Student: The target is a DinB family protein from Bacteroidota: MITQSIGRLLYLCDIIPGLLQKISAEDFAIKSNPAKWSKKELLGHLIDSAANNHHRFIRARYEDVPTIFYDQNKWNELSHYNEMDPKQLIQFWVNYNKHLAFLMNFLSEDDLKRECQTANEQVFSLEFFCTDYVTHLEHHLHQLVDYD

The starting design is a 70-residue minibinder: MLEEELEEILEYFEEEEDPQAIDLYYHYEGRGGPIMSEKFIELSNQYINGEIDVDDLEDKADNFYDSNFM

Predicted structure:
Amino acid sequence: MITQSIGRLLYLCDIIPGLLQKISAEDFAIKSNPAKWSKKELLGHLIDSAANNHHRFIRARYEDVPTIFYDQNKWNELSHYNEMDPKQLIQFWVNYNKHLAFLMNFLSEDDLKRECQTANEQVFSLEFFCTDYVTHLEHHLHQLVDYD
Amino acid sequence: MLEEELEEILEYFEEEEDPQAIDLYYHYEGRGGPIMSEKFIELSNQYINGEIDVDDLEDKADNFYDSNFM
Repeated sequence: MITQSIGRLLYLCDIIPGLLQKISAEDFAIKSNPAKWSKKELLGHLIDSAANNHHRFIRARYEDVPTIFYDQNKWNELSHYNEMDPKQLIQFWVNYNKHLAFLMNFLSEDDLKRECQTANEQVFSLEFFCTDYVTHLEHHLHQLVDYD
Repeated sequence: MLEEELEEILEYFEEEEDPQAIDLYYHYEGRGGPIMSEKFIELSNQYINGEIDVDDLEDKADNFYDSNFM
């Protein structure tokens, strides 16, 4: 059952943009440690995670246990999120996640039992990926902003 | 096996009263199956042995999980 995950995701889409907009452009882009992501790059990672799970929510419905994974560091490096306009970045995150929440509403109980394989050959249901997507999202959002 | 090692790690984190480490334990407990549990044990032991700090523990655990599951 993913009703709570959908509701939480939509709630986050409502409250997080205002909190992110309070971060100054300088603080958003700072890379005090060049080996770590800036806050903009971390938000970009959440967009990349949305893209990866977008594939899962669609492809698992018509492929038999598709293997879906990506190289998060390569995607972040080649996406140049630190060079993006902060407002554009935030709005993209919002719109993509609203779209994922929309797609999740169409997953039937039978769809939720369909599975994807991860890079390390583990297999999980779409129900797991929907729930875990929001858990992972909040883990990182708490690294960016304070909220309940 | 894995359960015993995880229990010993939690005891250490609680003894040290490191709320960030305790939060990471409960965040990753049972997530990603045995592959994640084995990695979290490895990283936690590096933290316990003083090889990395708690911020490094979080970064490395997050990086591993995100690479394999997200």

Where do they meet?

Tutor: Binder helix 4 lies against a mostly helical site containing target H45, H136, H139 and H140, and reaches strand residues T118, Q122 and F124. Binder helices 2 and 3 and the loop between them add contacts. All structures and binding changes here are computed, not measured.

Student: Binder P34 grazes target Q122, and D59 forms a salt bridge with target K36. Does P34Q with D59E raise, lower or preserve binding?

Tutor: It preserves predicted binding, so the starting design remains our baseline. Q34 makes no lasting contact, while E59 keeps the bridge, suggesting either acid can reach the lysine.

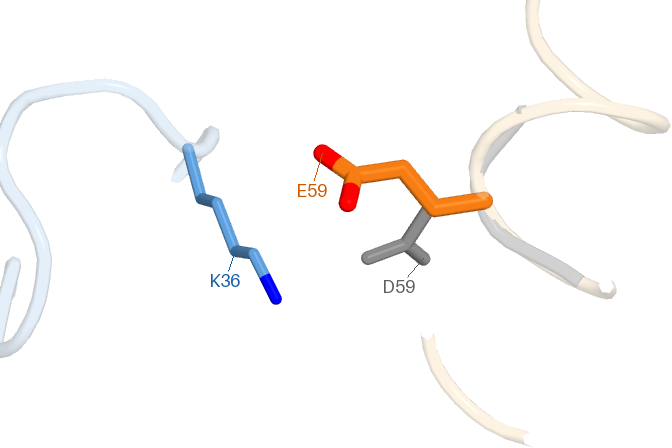
D59E beside target K36, with the old side chain gray, the new one orange and target residues blue. In every panel, a dashed line is a polar contact in that particular model; the discussion ignores those that don't recur across predictions.

Student: Binder D62 hydrogen-bonds to target H139 and Q143, and S67 to target Q72. Does D62T with S67N improve on the baseline?

Tutor: No, predicted binding declines. No reliable bound structure emerges, and either mutation could be responsible.

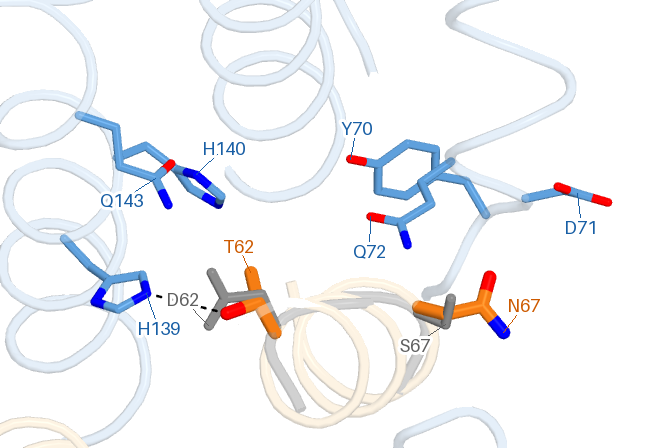
D62T and S67N with target Q72, H139, H140 and Q143.

Student: Does S67N alone, changing that partner of target Q72, disrupt association?

Tutor: No, modelled association is essentially unaffected, and the baseline stays. N67 rests against Q72 without the hydrogen bond, so that bond seems dispensable and suspicion falls on D62T.

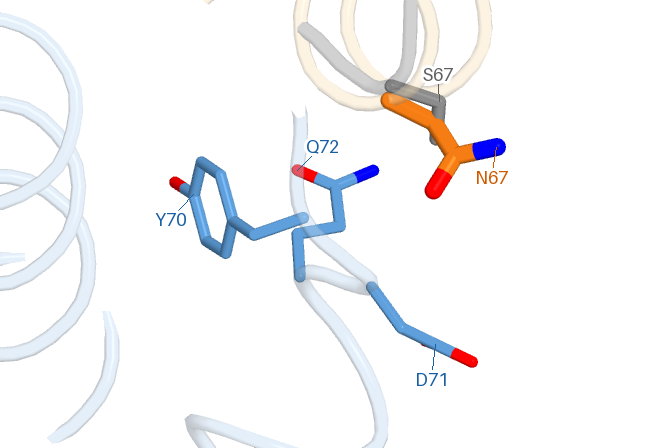
S67N beside target Y70, D71 and Q72.

Student: Binder D66 hydrogen-bonds to target H45, H136 and H140. Is the D66W variant a stronger binder?

Tutor: No, it is predicted to be far weaker, with no dependable placement. A bulky indole probably cannot replace a small carboxylate nestled among histidines.

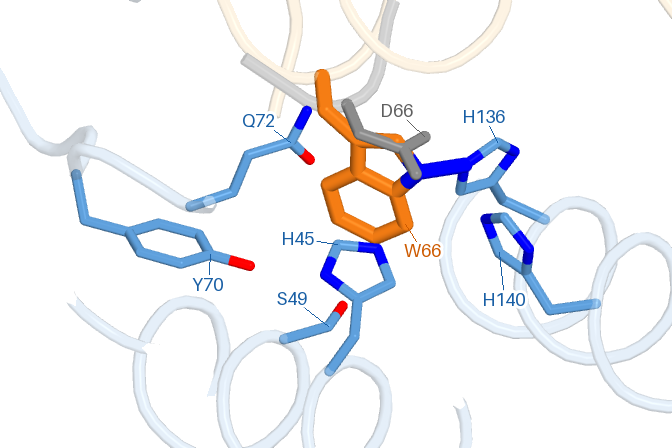
D66W with target H45, H136 and H140.

Student: Binder L24 skims target H139, Y65 hydrogen-bonds to target D132, N68 to target N120, and F69 lies on the target's strands. Do L24F, Y65M, N68K and F69R together compromise binding?

Tutor: Yes, severely in the prediction, and the binding arrangement becomes uncertain. Losing aromatic packing and hydrogen bonds could explain it, but no mutation can be singled out.

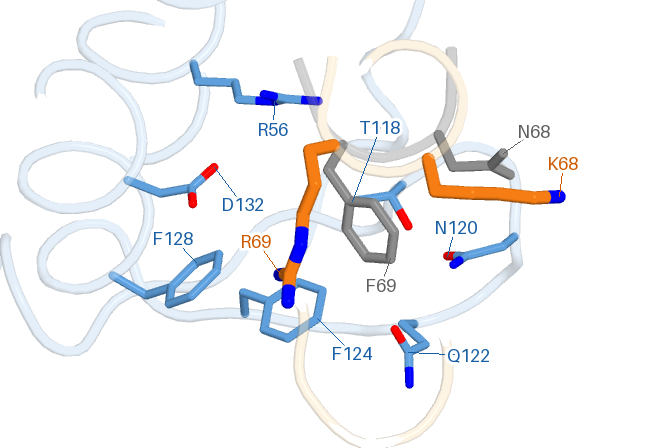
F69R and N68K with target T118, N120, Q122 and F124.

Student: Binder Y28 brushes target H139, while M70 contacts target Y133 and H136 and bonds through its backbone to target N52. True or false: with Y28T and M70N, binding falls below the baseline.

Tutor: True, it is expected to bind less well. There is no trustworthy structure to inspect, though both mutations remove nonpolar surface that may support packing.

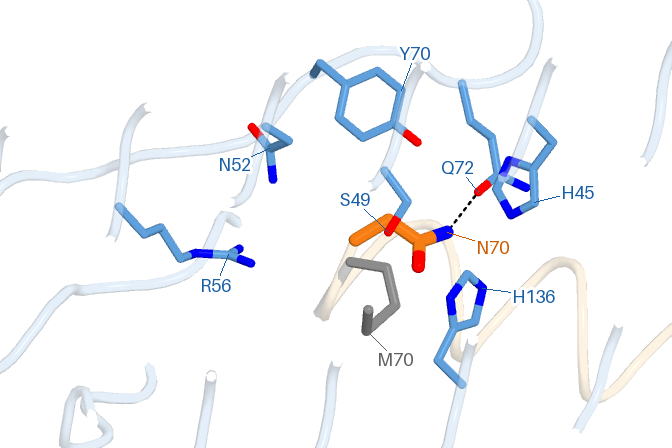
M70N with target H45, S49, N52 and H136.

Student: At that same methionine, does M70I raise, lower or preserve binding?

Tutor: It preserves computed binding and is not adopted. I70 sits against target S49 and H136, with backbone bonds to target N52 and R56, while binder F69 loses its bond to R56. Another hydrophobic side chain apparently serves here.

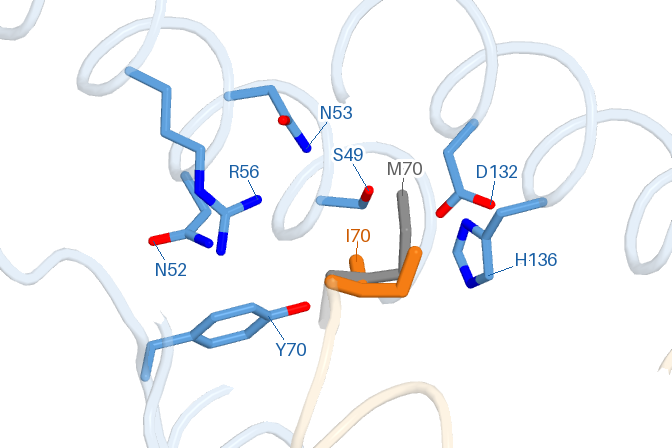
M70I with target S49, N52, R56 and H136.

Student: Binder F69 rests on target T118, Q122 and F124, its backbone bonded to target R56. Does F69Y improve binding?

Tutor: Yes, predicted binding improves, and this becomes the baseline. Y69 keeps the backbone bond and the packing with Q122 and F124, adding hydrogen bonds to target N120 and Q122. Its hydroxyl likely suits these amides, although binder I35 loses its packing against N120 and binder N68 its bond to it.

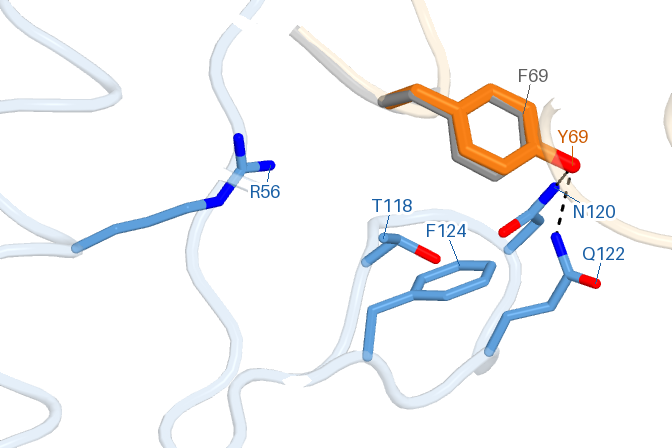
F69Y with target R56, N120, Q122 and F124.

Student: The backbone of binder loop residue G32 hydrogen-bonds to target Q122. Does G32Q disrupt association?

Tutor: Yes, modelled association suffers. Q32 loses that bond and only grazes target Q122, F124, F128 and D132. Despite gains at target H136, other contacts go, including binder Y69's bond to target N120. A polar amide may be poorly suited to the nearby phenylalanines.

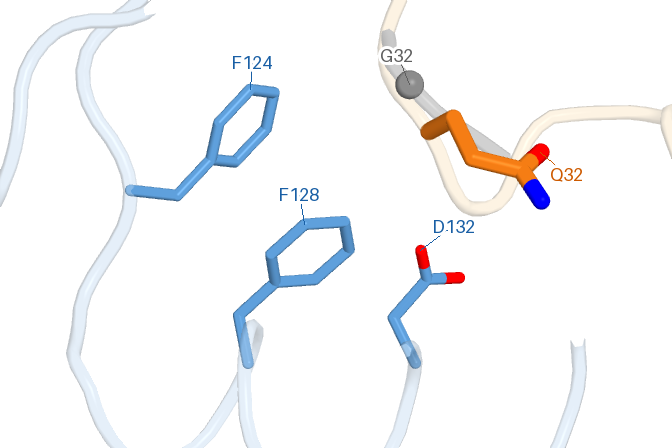
G32Q near target F124, F128 and D132.

Student: Binder Y69 both packs and hydrogen-bonds at the target's strands. Is the Y69Q variant stronger?

Tutor: No, it is predicted to be weaker. Q69 retains contact with target R56 and F124 but loses the bonds to target N120 and Q122, and a new backbone bond from binder N68 to target T118 does not compensate. The rigid ring probably positions its polar group better.

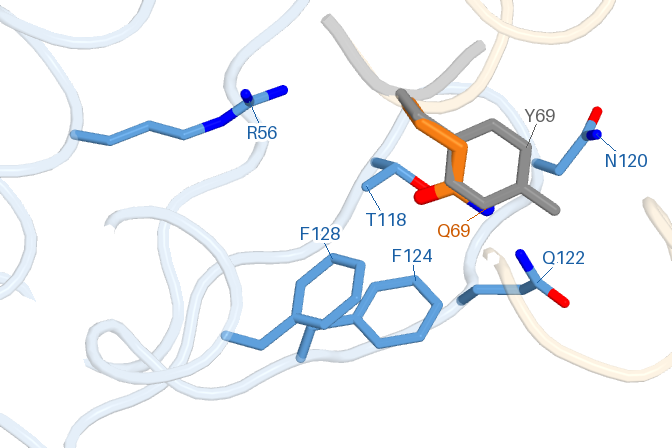
Y69Q with target R56, N120, Q122 and F124.

Student: Binder Y28 lightly touches target H139, and E58 hydrogen-bonds to target Q143. Does Y28N with E58T compromise binding?

Tutor: Yes, according to the prediction. Neither new residue holds a target contact, and binder D62 loses its bond to Q143 and its packing against target H140. That polar network may be the cause, but Y28N could contribute.

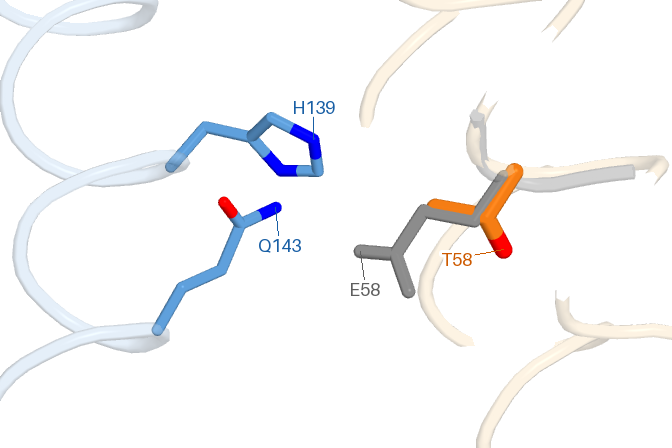
E58T beside target H139 and Q143.

Student: Binder D62 engages target H139, H140 and Q143. True or false: D62T alone binds less well than the baseline.

Tutor: True, predicted binding is far poorer. T62 keeps only the hydrogen bond to H139, and binder E58 also lets go of Q143. Threonine's hydroxyl seemingly cannot sustain the network that the carboxylate supports.

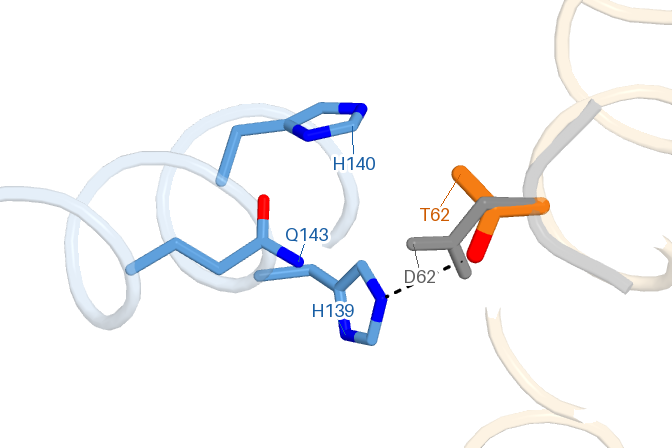
D62T with target H139, H140 and Q143.

Student: Binder Y26 has no stable target contact, and G32 has its backbone bond to target Q122. Does Y26E with G32I raise, lower or preserve binding?

Tutor: It raises predicted binding, and both mutations enter the baseline. I32 only skims target F124, F128 and D132, but binder H27 and Y28 now pack against target H136, with H27 also hydrogen-bonding to it. Helix 2 may sit better, though neither mutation can take sole credit.

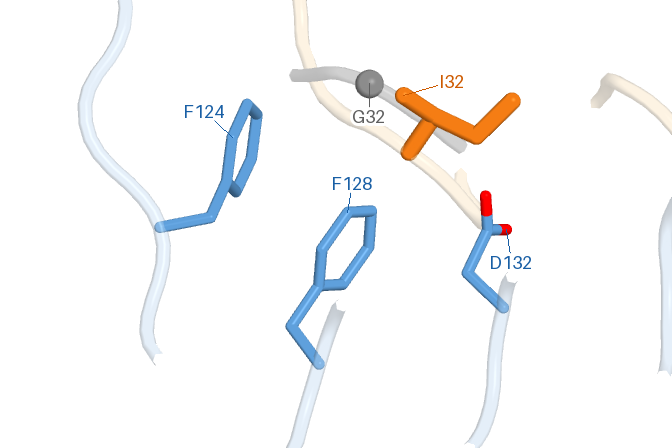
G32I near target F124, F128 and D132.

Student: Besides those light I32 contacts, binder I35 rests on target Q122, D59 pairs with target K36, and N63 bonds to target Q72. Do I32F, I35V, D59N and N63K together improve binding?

Tutor: No, computed binding declines. F32 has no persistent contact, V35 merely brushes target N120, N59 touches K36 without a salt bridge, and K63 bonds to Q72 through its backbone. Lost charge pairing and packing are both plausible causes.

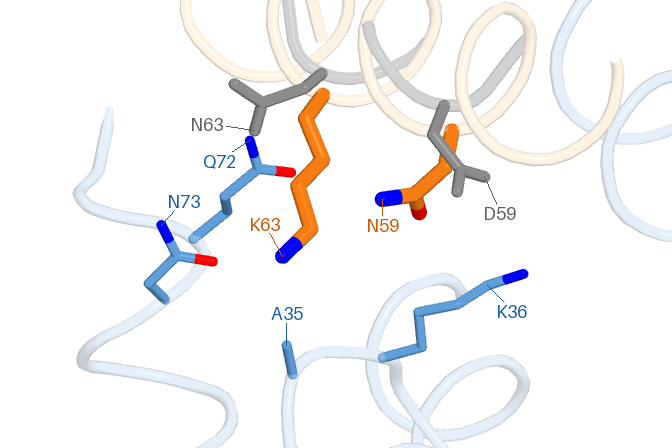
N63K and D59N with target K36, Q72 and N73.

Student: Binder H27 lies against target T135, H136 and H139, and Y28 against H136. Does H27N with Y28T disrupt association?

Tutor: Yes, modelled association is badly disrupted, leaving no credible placement. The smaller side chains probably cannot supply the packing that the rings give helix 2.

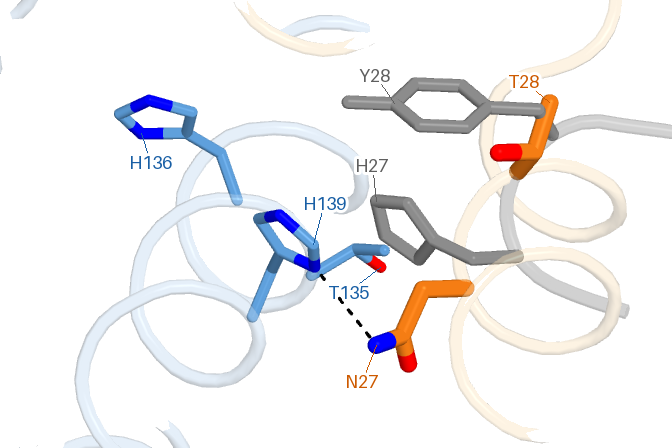
H27N and Y28T with target T135, H136 and H139.

Student: Binder E58, D59 and D62 collectively hold target K36, H139, H140 and Q143, while N68 touches target N120. Is the variant with E58F, D59Y, D62L and N68L stronger?

Tutor: No, it is expected to be far weaker, and its structure is uncertain. Stripping the acids likely costs polar bonds that hydrophobic bulk cannot replace.

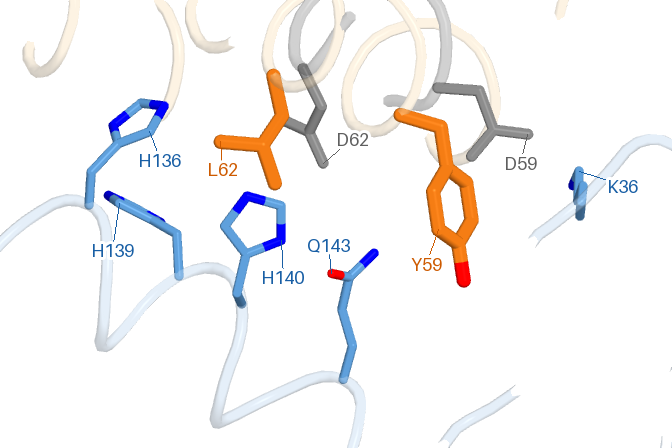
D62L and D59Y with target K36, H139, H140 and Q143.

Student: Does E58Y alone, replacing a hydrogen-bond partner of target Q143, compromise binding?

Tutor: Yes, the predicted loss is large. Y58 lies against target H139 and Q143 without the bond, and binder D62 stops packing against H139. Even with extra packing elsewhere, a ring appears to be a poor substitute for this acid.

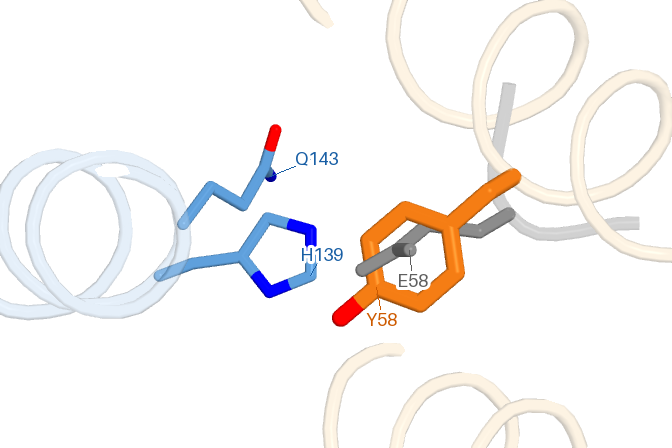
E58Y beside target H139 and Q143.

Student: Binder L2 and E14 in helix 1, E29 in the loop and K60 in helix 4 make no regular target contact. True or false: L2I, E14L, E29S and K60L together weaken binding.

Tutor: False, predicted binding is better, and all are carried forward. None of the new residues settles against the target, and binder D62 loses its packing against target H139, so the contacts do not explain the gain.

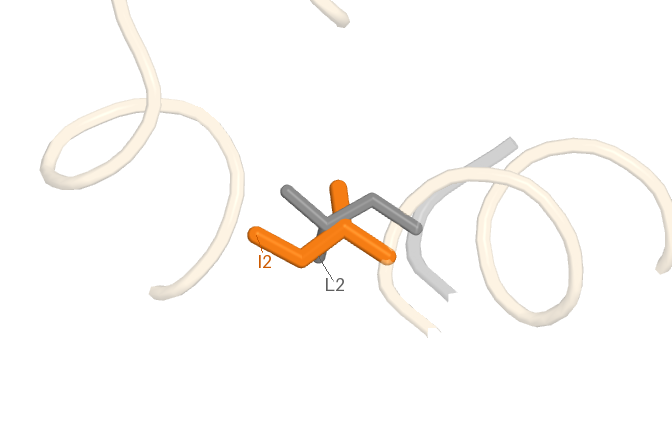
L2I, with no target residue close enough to draw.

Student: Binder P34, in helix 3, now has no lasting target contact. Does P34E raise, lower or preserve binding?

Tutor: It raises predicted binding and is kept. E34 makes no stable contact either, but binder N68 gains a backbone-to-backbone bond with target A119, and binder M70 a backbone bond to target R56. The effect is presumably indirect, and removing proline may not suffice, since the earlier P34Q variant shows no gain.

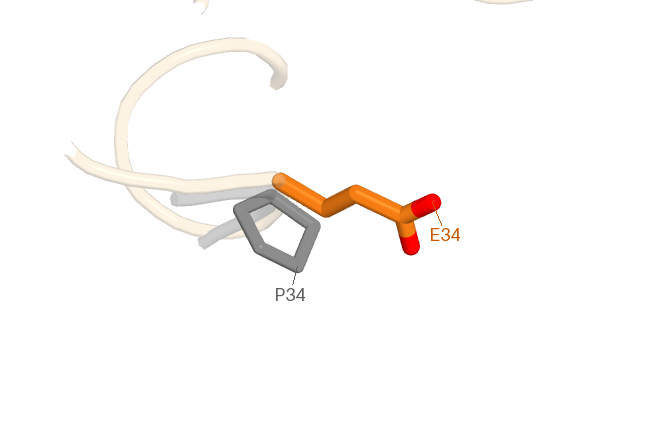
P34E, with no target residue near enough to show.

Student: Which design is best overall?

Tutor: This latest baseline, predicted to bind far better than the start, with a confidently modelled interface. It carries L2I, E14L, Y26E, E29S, G32I, P34E, K60L and F69Y: MIEEELEEILEYFLEEEDPQAIDLYEHYSGRIGEIMSEKFIELSNQYINGEIDVDDLEDLADNFYDSNYM

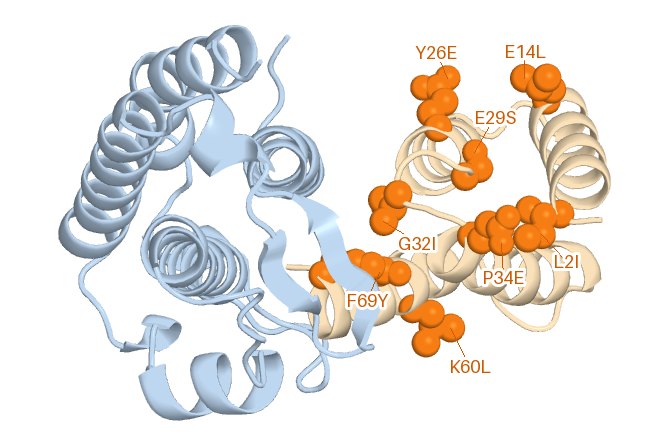
The final complex, with the target pale blue, the binder pale orange and side chains that differ from the start as orange spheres.

Student: What does this target want from a binder?

Tutor: The predictions favor acids along binder helix 4: D66 among the target's histidines, D62 at target H139 and Q143, E58 at Q143, and either acid at binder position 59 for target K36. They favor tyrosine at binder position 69, combining packing against target F124 with bonds to target N120 and Q122, and accept methionine or isoleucine at binder position 70. Keeping the binder's H27 and Y28 rings against target H136 also looks useful, as may binder I32, though that evidence comes from combined mutations.

On the binder, they argue against aromatic bulk at 58 or 66, threonine at 62, and glutamine at 32 or 69.